The target is a RinA family phage transcriptional activator from Enterococcus, or possibly one domain of it.

Target sequence: MGIKISNKARQHVREILSKYNEINAEIQEIRQSILYPHRTTDENIGGGKSSFLHFETEEKAIKLATNRQIKFRSEVIYVIDTILDKCSEEAQQIIKAKYFCKESPSWVKIAGQVAGYSEESCRKIERKIVDLIAEELGW

The starting design is a helical minibinder of 68 residues: SSFSERIVKGAVDILMERAEELGVELSPEEIERRRRQYLAAAEGGSLRAVQEVFRRLVAELRRRAAAQ

This is the structural model for those sequences.
Amino acid sequence: MGIKISNKARQHVREILSKYNEINAEIQEIRQSILYPHRTTDENIGGGKSSFLHFETEEKAIKLATNRQIKFRSEVIYVIDTILDKCSEEAQQIIKAKYFCKESPSWVKIAGQVAGYSEESCRKIERKIVDLIAEELGW
Amino acid sequence: SSFSERIVKGAVDILMERAEELGVELSPEEIERRRRQYLAAAEGGSLRAVQEVFRRLVAELRRRAAAQ
Repeated sequence: MGIKISNKARQHVREILSKYNEINAEIQEIRQSILYPHRTTDENIGGGKSSFLHFETEEKAIKLATNRQIKFRSEVIYVIDTILDKCSEEAQQIIKAKYFCKESPSWVKIAGQVAGYSEESCRKIERKIVDLIAEELGW
Repeated sequence: SSFSERIVKGAVDILMERAEELGVELSPEEIERRRRQYLAAAEGGSLRAVQEVFRRLVAELRRRAAAQ
């Protein structure tokens, strides 16, 4: 039985792809919050150590929440990266040019940047990659 | 988080699409309940859990359609 990926599923995958750099930046930001936790000491109150008991409990709750946020984002990125790593360099270049740049280039421009590929070929490659990602997400 | 909500929005949109294809009506209350199930799975940090919720809900839709 063949699985047909709907246009709506493709739309959502393409939105995720357009956010690829943002998702990776968020992962890095969350990891930095773990490595450099903010600890505020109120020196005007006499440098009390009594606040460390509350910090420890709060720190554990924050670590758990940030680990879950990193894990979920990383799993989605892993799906994309794994599929792209199995693709040819040219296919990877097509996706990077279309989605991982600030600009939103036309398919004509992308085809001009990837030697030996027509606009139609670039679109077919992109659709196949999008469909593979949708399948891996379970859509 | 907004990332979790984006993934959940996708899952809900596709669930609604499958319900329409199967001729199964989903009330706004049921849609909101299912959105919360997806969100709980996503906030737990597991893509696998979100995928499993989706799989179970689609199977449920198919059973409802077969009973019509």

The site on the target is mostly helical. It combines nonpolar residues such as Ile16, Ile23, Phe72, Val76 and Leu137 with charged ones such as Glu26 and Glu75, and takes in Trp139 at the end of the chain. All structures and outcomes here are computed rather than measured, so real binding may differ. Each variant swaps binder residues in the parent sequence, meaning the best design so far.

Is swapping serine 1 to phenylalanine and phenylalanine 3 to tryptophan an improvement or a regression in predicted binding? A large regression. The binder's Phe3 rests against the target's Ile23, Phe72, Arg73 and Val76. Tryptophan gives up Phe72 and Val76 for Ile16, Lys19 and a hydrogen bond to Glu26, while the new Phe1 finds no steady partner. The larger ring may fit poorly, though the two swaps are not separated.

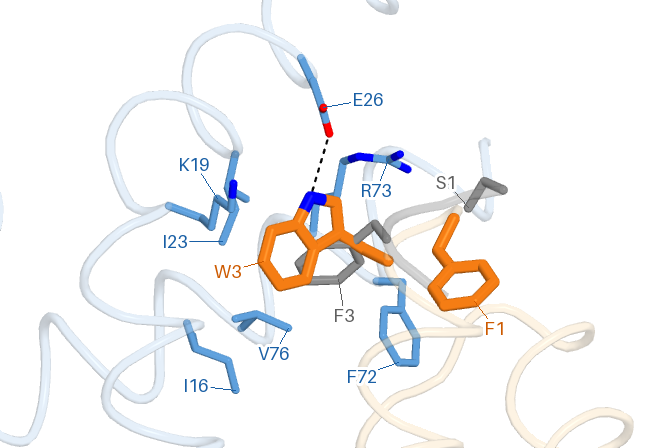
Phenylalanine 3 to tryptophan and serine 1 to phenylalanine, with old side chains gray, new ones orange, and target residues including Ile23, Glu26 and Phe72 blue. Here and below, any dashes link polar atoms that lie close in one sampled model; some don't hold up in repeat predictions, and the text doesn't count them.

Does swapping serine 46 to proline and leucine 47 to alanine do anything to modelled binding? Yes, it weakens it. The binder's Leu47 lies among the target's Phe72, Glu75, Val76 and Leu137, whereas alanine, like the neighbouring proline, only grazes Glu75. Lost nonpolar contact is a plausible cause, but proline may also constrain the loop.

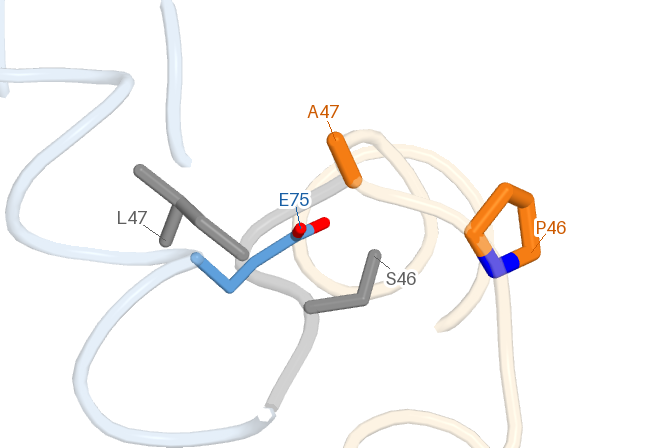
Leucine 47 to alanine and serine 46 to proline near the target's Glu75, with the old binder laid onto the new pose.

What verdict would you give isoleucine 14 to phenylalanine? Unfavourable; expected binding falls sharply. Isoleucine touches the target's Ala9 and Trp139, but phenylalanine keeps only Trp139, and the hydrogen bonds from the binder's Arg18 and Gly45 disappear. Both side chains are hydrophobic, so shape probably matters here.

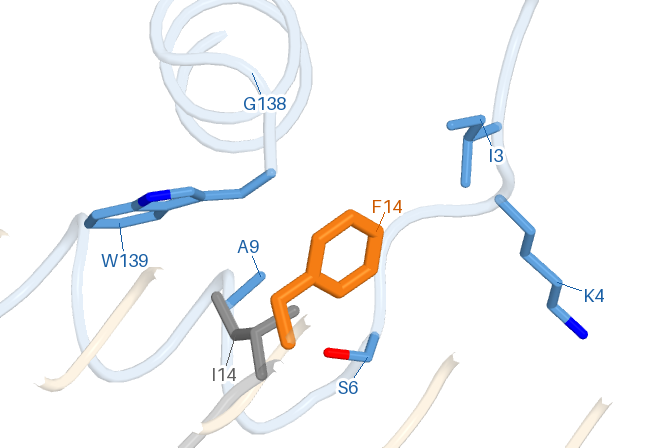
Isoleucine 14 to phenylalanine beside the target's Ala9 and Trp139.

Which word describes the predicted effect of isoleucine 7 to valine with leucine 47 to valine? Decline, and a steep one. Each side chain loses a carbon, and position 7 no longer reaches the target's Ile16, nor position 47 its Leu137. Either shortening, or both, may leave nonpolar surface uncovered.

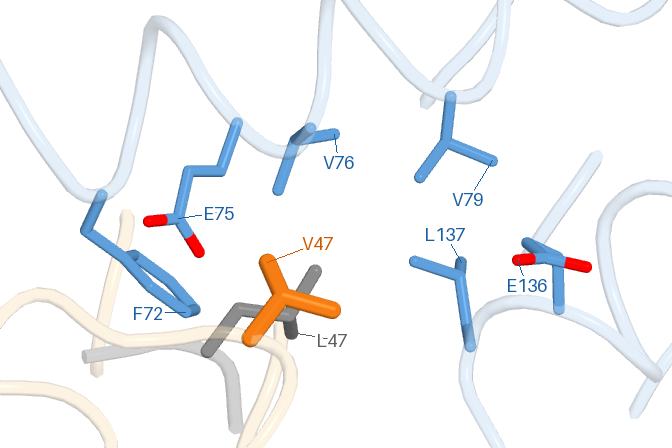
Leucine 47 to valine among the target's Phe72, Glu75, Val76 and Leu137.

Is serine 4 to alanine with isoleucine 7 to phenylalanine an improvement or a regression? An improvement in predicted binding, and this variant becomes the parent sequence. The new ring keeps the target's Ile16 and Phe72 and adds Val76 and Trp139, while position 4 still only brushes Phe72. Better filling of this hydrophobic patch is the likeliest explanation, although the swaps come together.

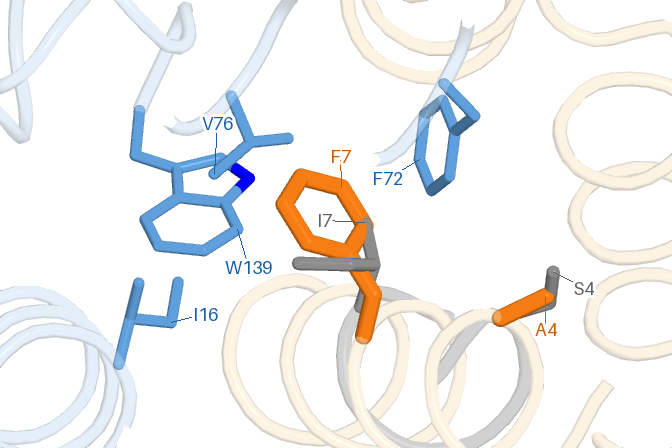
Isoleucine 7 to phenylalanine and serine 4 to alanine, with the target's Ile16, Phe72, Val76 and Trp139.

Does phenylalanine 3 to arginine change computed binding at all? Yes, it weakens it. Arginine forms salt bridges with the target's Glu22 and Glu26, but abandons Phe72 and Val76 and brings its positive charge close to Arg73. Tryptophan loses the same nonpolar partners, which suggests that new polar bonds do not make up for them.

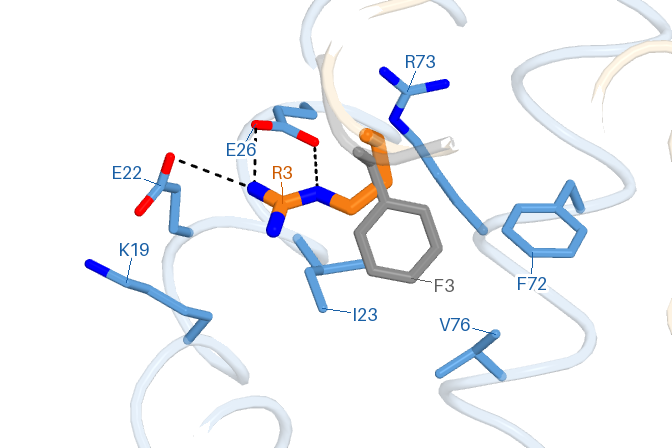
Phenylalanine 3 to arginine near the target's Glu22, Glu26, Phe72 and Arg73.

How would you judge glycine 45 to leucine? Unfavourable; predicted binding goes down. This loop glycine hydrogen-bonds through its backbone to the target's Lys71, whereas leucine loses that bond and merely skims Arg68. Glycine allows backbone angles that other residues resist, so the loop may depend on that freedom.

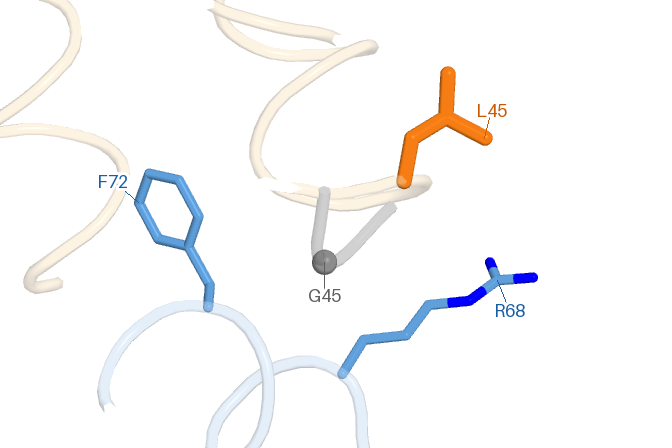
Glycine 45 to leucine near the target's Arg68 and Phe72.

What does phenylalanine 54 to histidine bring to modelled binding? Improvement, so the swap joins the parent sequence. On the third helix, phenylalanine contacts the target's Gly138 and Trp139, and histidine keeps only Trp139. Elsewhere, the binder's Phe7, Ala11 and Leu47 pick up the target's His12, Trp139 and Val76, respectively, though its Asp13 loses a hydrogen bond to His12. The smaller ring may let the helices settle more closely.

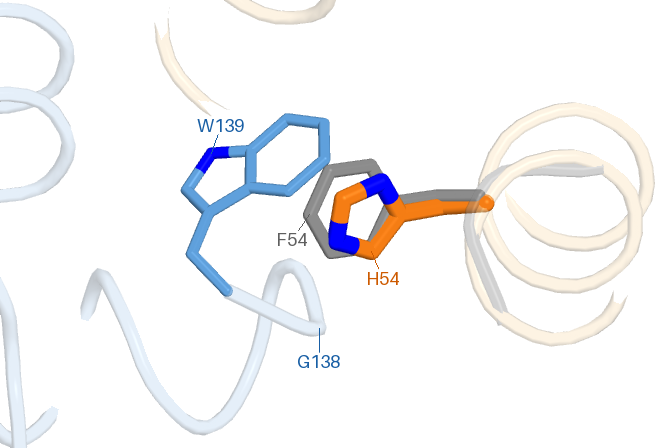
Phenylalanine 54 to histidine beside the target's Gly138 and Trp139.

Does alanine 4 to serine with arginine 6 to lysine improve on the parent sequence or fall behind it? Neither; predicted binding is on par, and the parent stays. Lysine gives up arginine's salt bridge to the target's Glu26 and sits near its like-charged Lys19, while position 4 remains marginal. Unless the effects cancel, neither that bridge nor the alanine contributes much.

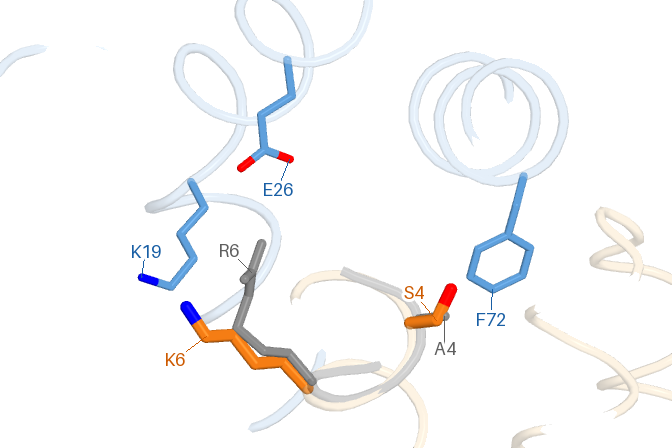
Arginine 6 to lysine and alanine 4 to serine, with the target's Lys19, Glu26 and Phe72.

Does leucine 47 to phenylalanine do anything to expected binding? Yes, it weakens it. The ring retains the target's Phe72, Glu75 and Leu137 but misses Val76. A flat ring seems to match this surface less well than branched leucine does, despite its greater size.

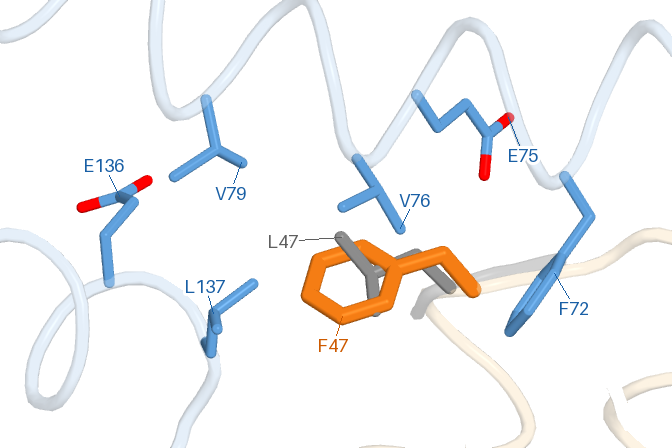
Leucine 47 to phenylalanine among the target's Phe72, Glu75, Val76 and Leu137.

What is your verdict on glycine 44 to threonine? Neutral; computed binding is flat, and the swap is not kept. At the end of the second helix, glycine grazes the target's Arg68, and threonine adds only a glancing touch on Lys71. This position appears too peripheral to matter much.

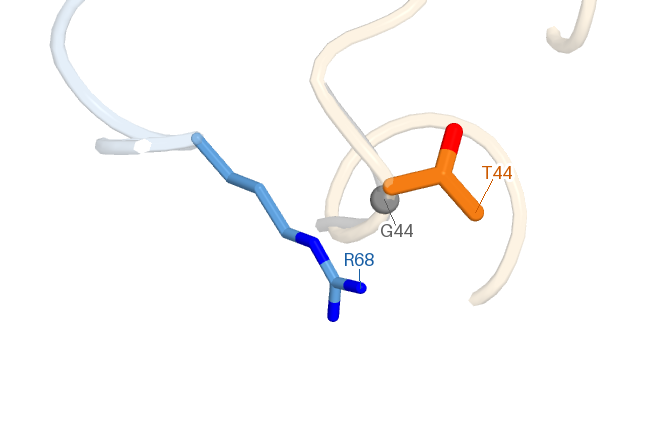
Glycine 44 to threonine near the target's Arg68.

What verdict sums up the predicted effect of alanine 11 to valine? None, so alanine stays. Both side chains lean from the first helix onto the target's Trp139, and valine's extra carbons find no new partner.

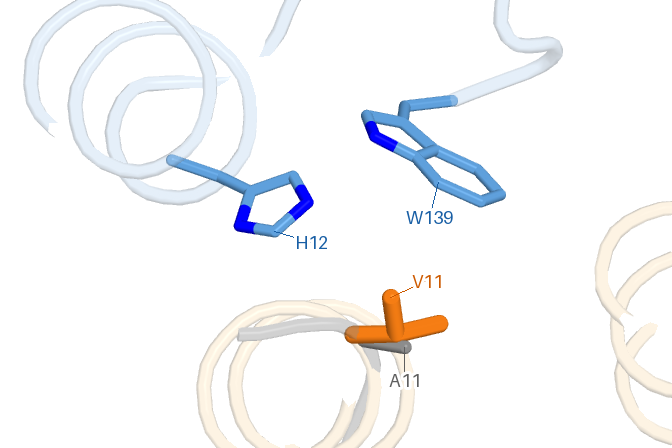
Alanine 11 to valine beside the target's His12 and Trp139.

Is leucine 47 to threonine with histidine 54 to lysine a step forward or back? A large step back in modelled binding. Threonine adds a hydrogen bond to the target's Glu75 but loses Val76 and Leu137, and lysine leaves Trp139 for Gly138. Both swaps withdraw from hydrophobic partners, so either could be responsible.

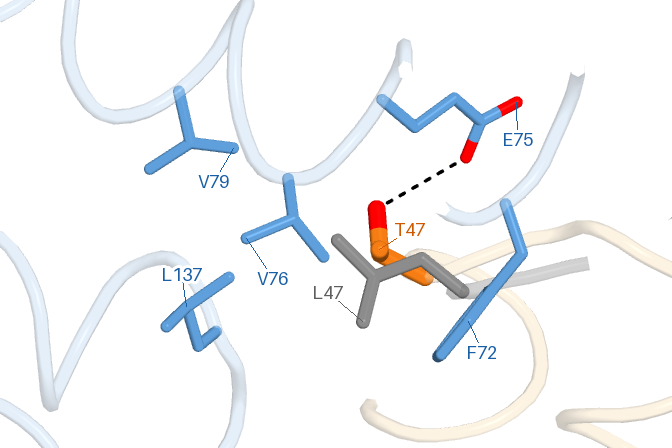
Leucine 47 to threonine among the target's Phe72, Glu75, Val76 and Leu137.

Does isoleucine 14 to glutamate make any difference to predicted binding? Yes, it weakens it greatly. In the parent sequence, isoleucine meets the target's Lys8, Ala9, His12 and Trp139. Glutamate gains hydrogen bonds to Ser6 and the Ala9 backbone but loses Lys8 and His12. Those bonds probably cannot repay the cost of partly burying a charge.

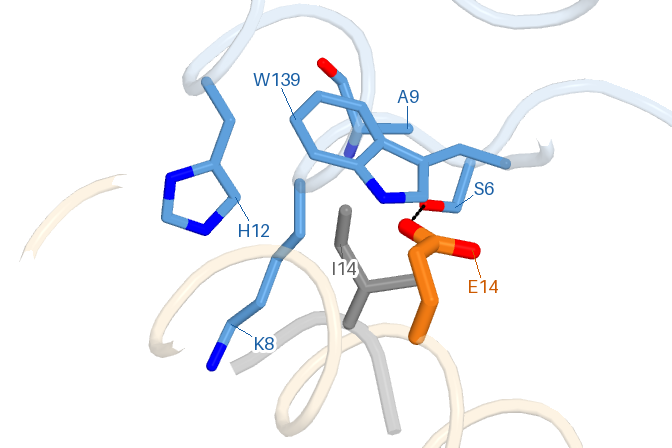
Isoleucine 14 to glutamate among the target's Ser6, Lys8, Ala9, His12 and Trp139.

How would you rate aspartate 13 to glutamate? Neutral; expected binding holds level, and aspartate stays. Either acid has only a faint contact with the target's Lys8, so the longer side chain offers the same charge and no new interaction.

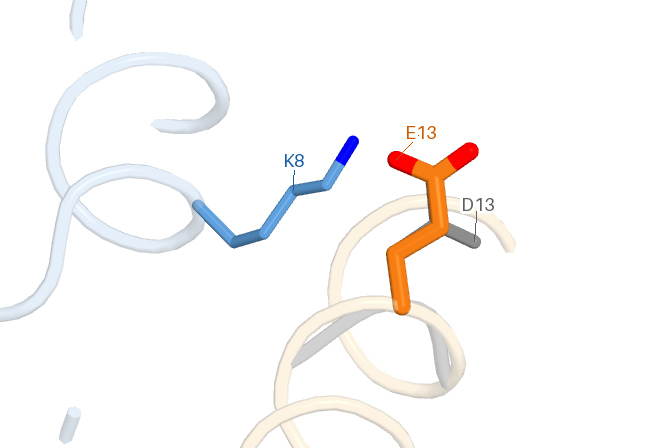
Aspartate 13 to glutamate near the target's Lys8.

What change in computed binding follows phenylalanine 7 to tyrosine with glutamine 51 to methionine? None, and neither swap is carried forward. Tyrosine covers the same target residues as phenylalanine, though a backbone hydrogen bond to His12 goes. Methionine cannot make glutamine's hydrogen bonds to the backbone of the target's Glu136 and Leu137, but lies against Leu137 and Gly138. The preserved ring contacts may explain the tolerance.

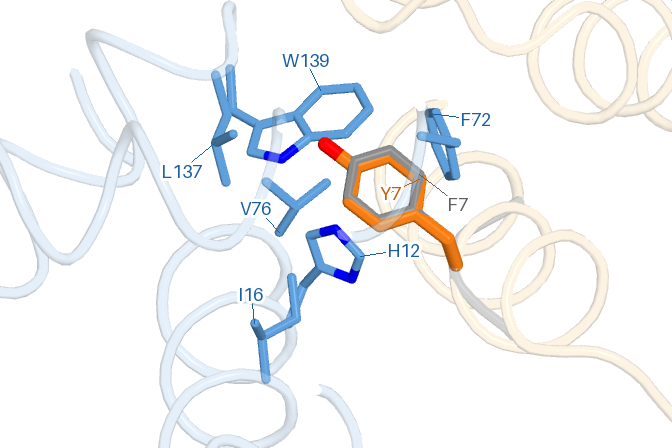
Phenylalanine 7 to tyrosine among the target's His12, Ile16, Phe72, Val76 and Trp139.

Is alanine 42 to isoleucine an improvement or a regression? Neither; it is predicted to match the parent sequence, which stays. Both residues reach the target's Phe72 from the second helix. The added bulk gains no partner, and the binder's Leu47 slips off the target's Val76. That lost contact alone is therefore unlikely to explain the setbacks at position 47.

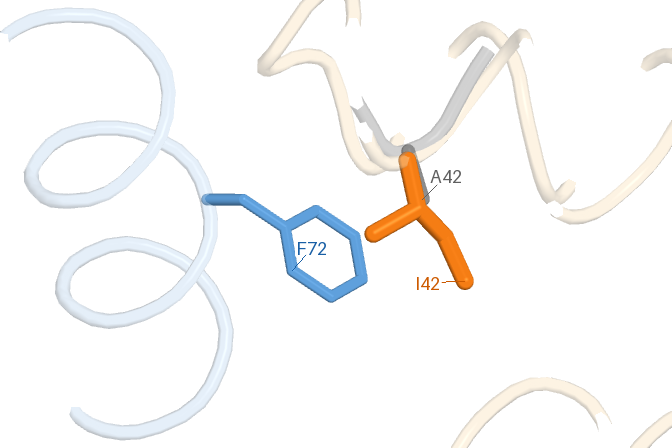
Alanine 42 to isoleucine beside the target's Phe72.

Does pairing alanine 11 to valine with glutamate 43 to leucine affect modelled binding? Not really, and the parent is unchanged. Valine again takes over alanine's contact with the target's Trp139. Position 43 hardly reaches the target's Arg68 with either side chain, which may be why its charge seems dispensable.

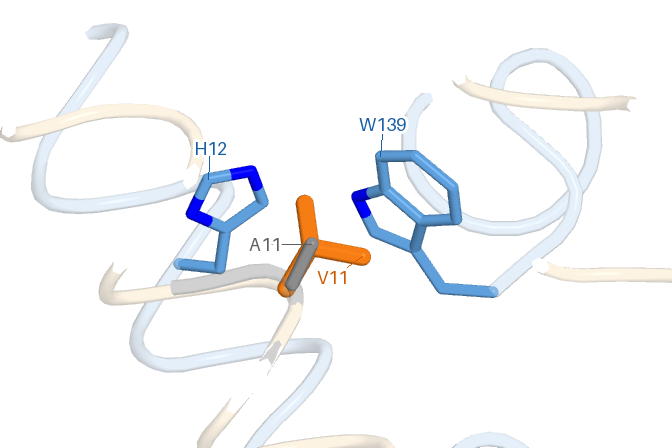
Alanine 11 to valine, with the target's His12 and Trp139.

What verdict does alanine 11 to tyrosine deserve? Neutral; predicted binding is flat, and alanine remains. Tyrosine keeps the target's Trp139, reaches Leu137 and hydrogen-bonds to its backbone. Meanwhile, the binder's Phe7 loses the target's His12 and Trp139, so the gains and losses may cancel.

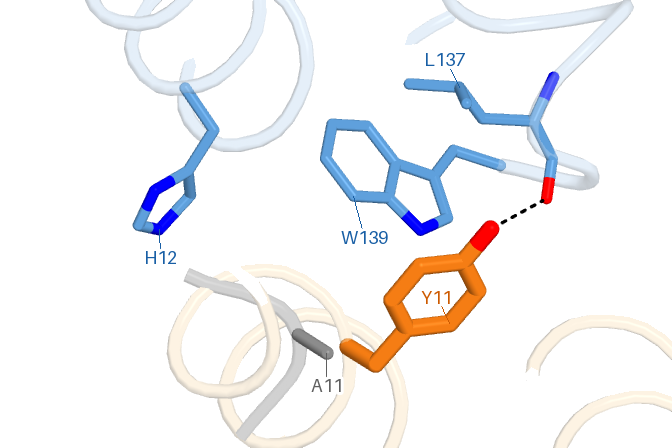
Alanine 11 to tyrosine near the target's His12, Leu137 and Trp139.

The best design overall carries serine 4 to alanine, isoleucine 7 to phenylalanine and phenylalanine 54 to histidine. It is predicted to bind far better than the starting design, and its interface is modelled with confidence.

Its sequence is: SSFAERFVKGAVDILMERAEELGVELSPEEIERRRRQYLAAAEGGSLRAVQEVHRRLVAELRRRAAAQ

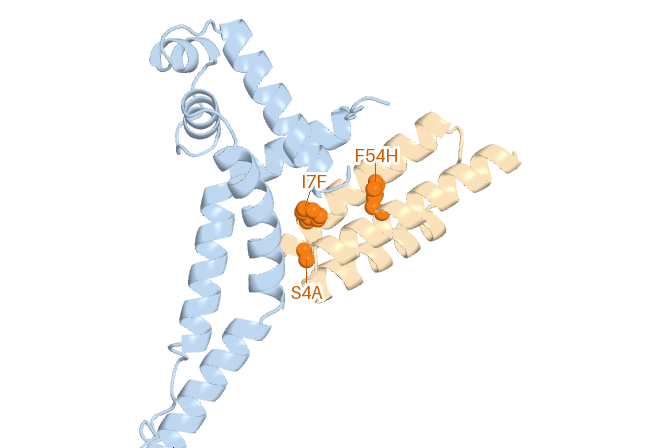
The whole final complex, with the target pale blue, the binder pale orange and the side chains that differ from the start as orange spheres.

For this target, the predictions favour closely fitted hydrophobic side chains at binder positions 3, 7, 14 and 47. Phenylalanine at 3 covers the target's Ile23, Phe72 and Val76, and an aromatic ring at 7, phenylalanine or apparently tyrosine, spans Ile16, Phe72, Val76 and Trp139. Isoleucine at 14 suits the target's Ala9 and Trp139, while leucine at 47 suits Phe72, Val76 and Leu137. In support, histidine is preferred to phenylalanine at 54, and glycine to leucine at 45.

Binder positions 4, 6, 11, 13, 42, 43, 44 and 51 tolerate the swaps tried, some of them only in pairs. The predictions argue against charge at 3 or 14, an aromatic ring at 14 or 47, and giving up nonpolar fit at these positions for extra polar bonds. Less directly, the paired swaps also warn against tryptophan at 3, lysine at 54 and shorter side chains at 7 or 47.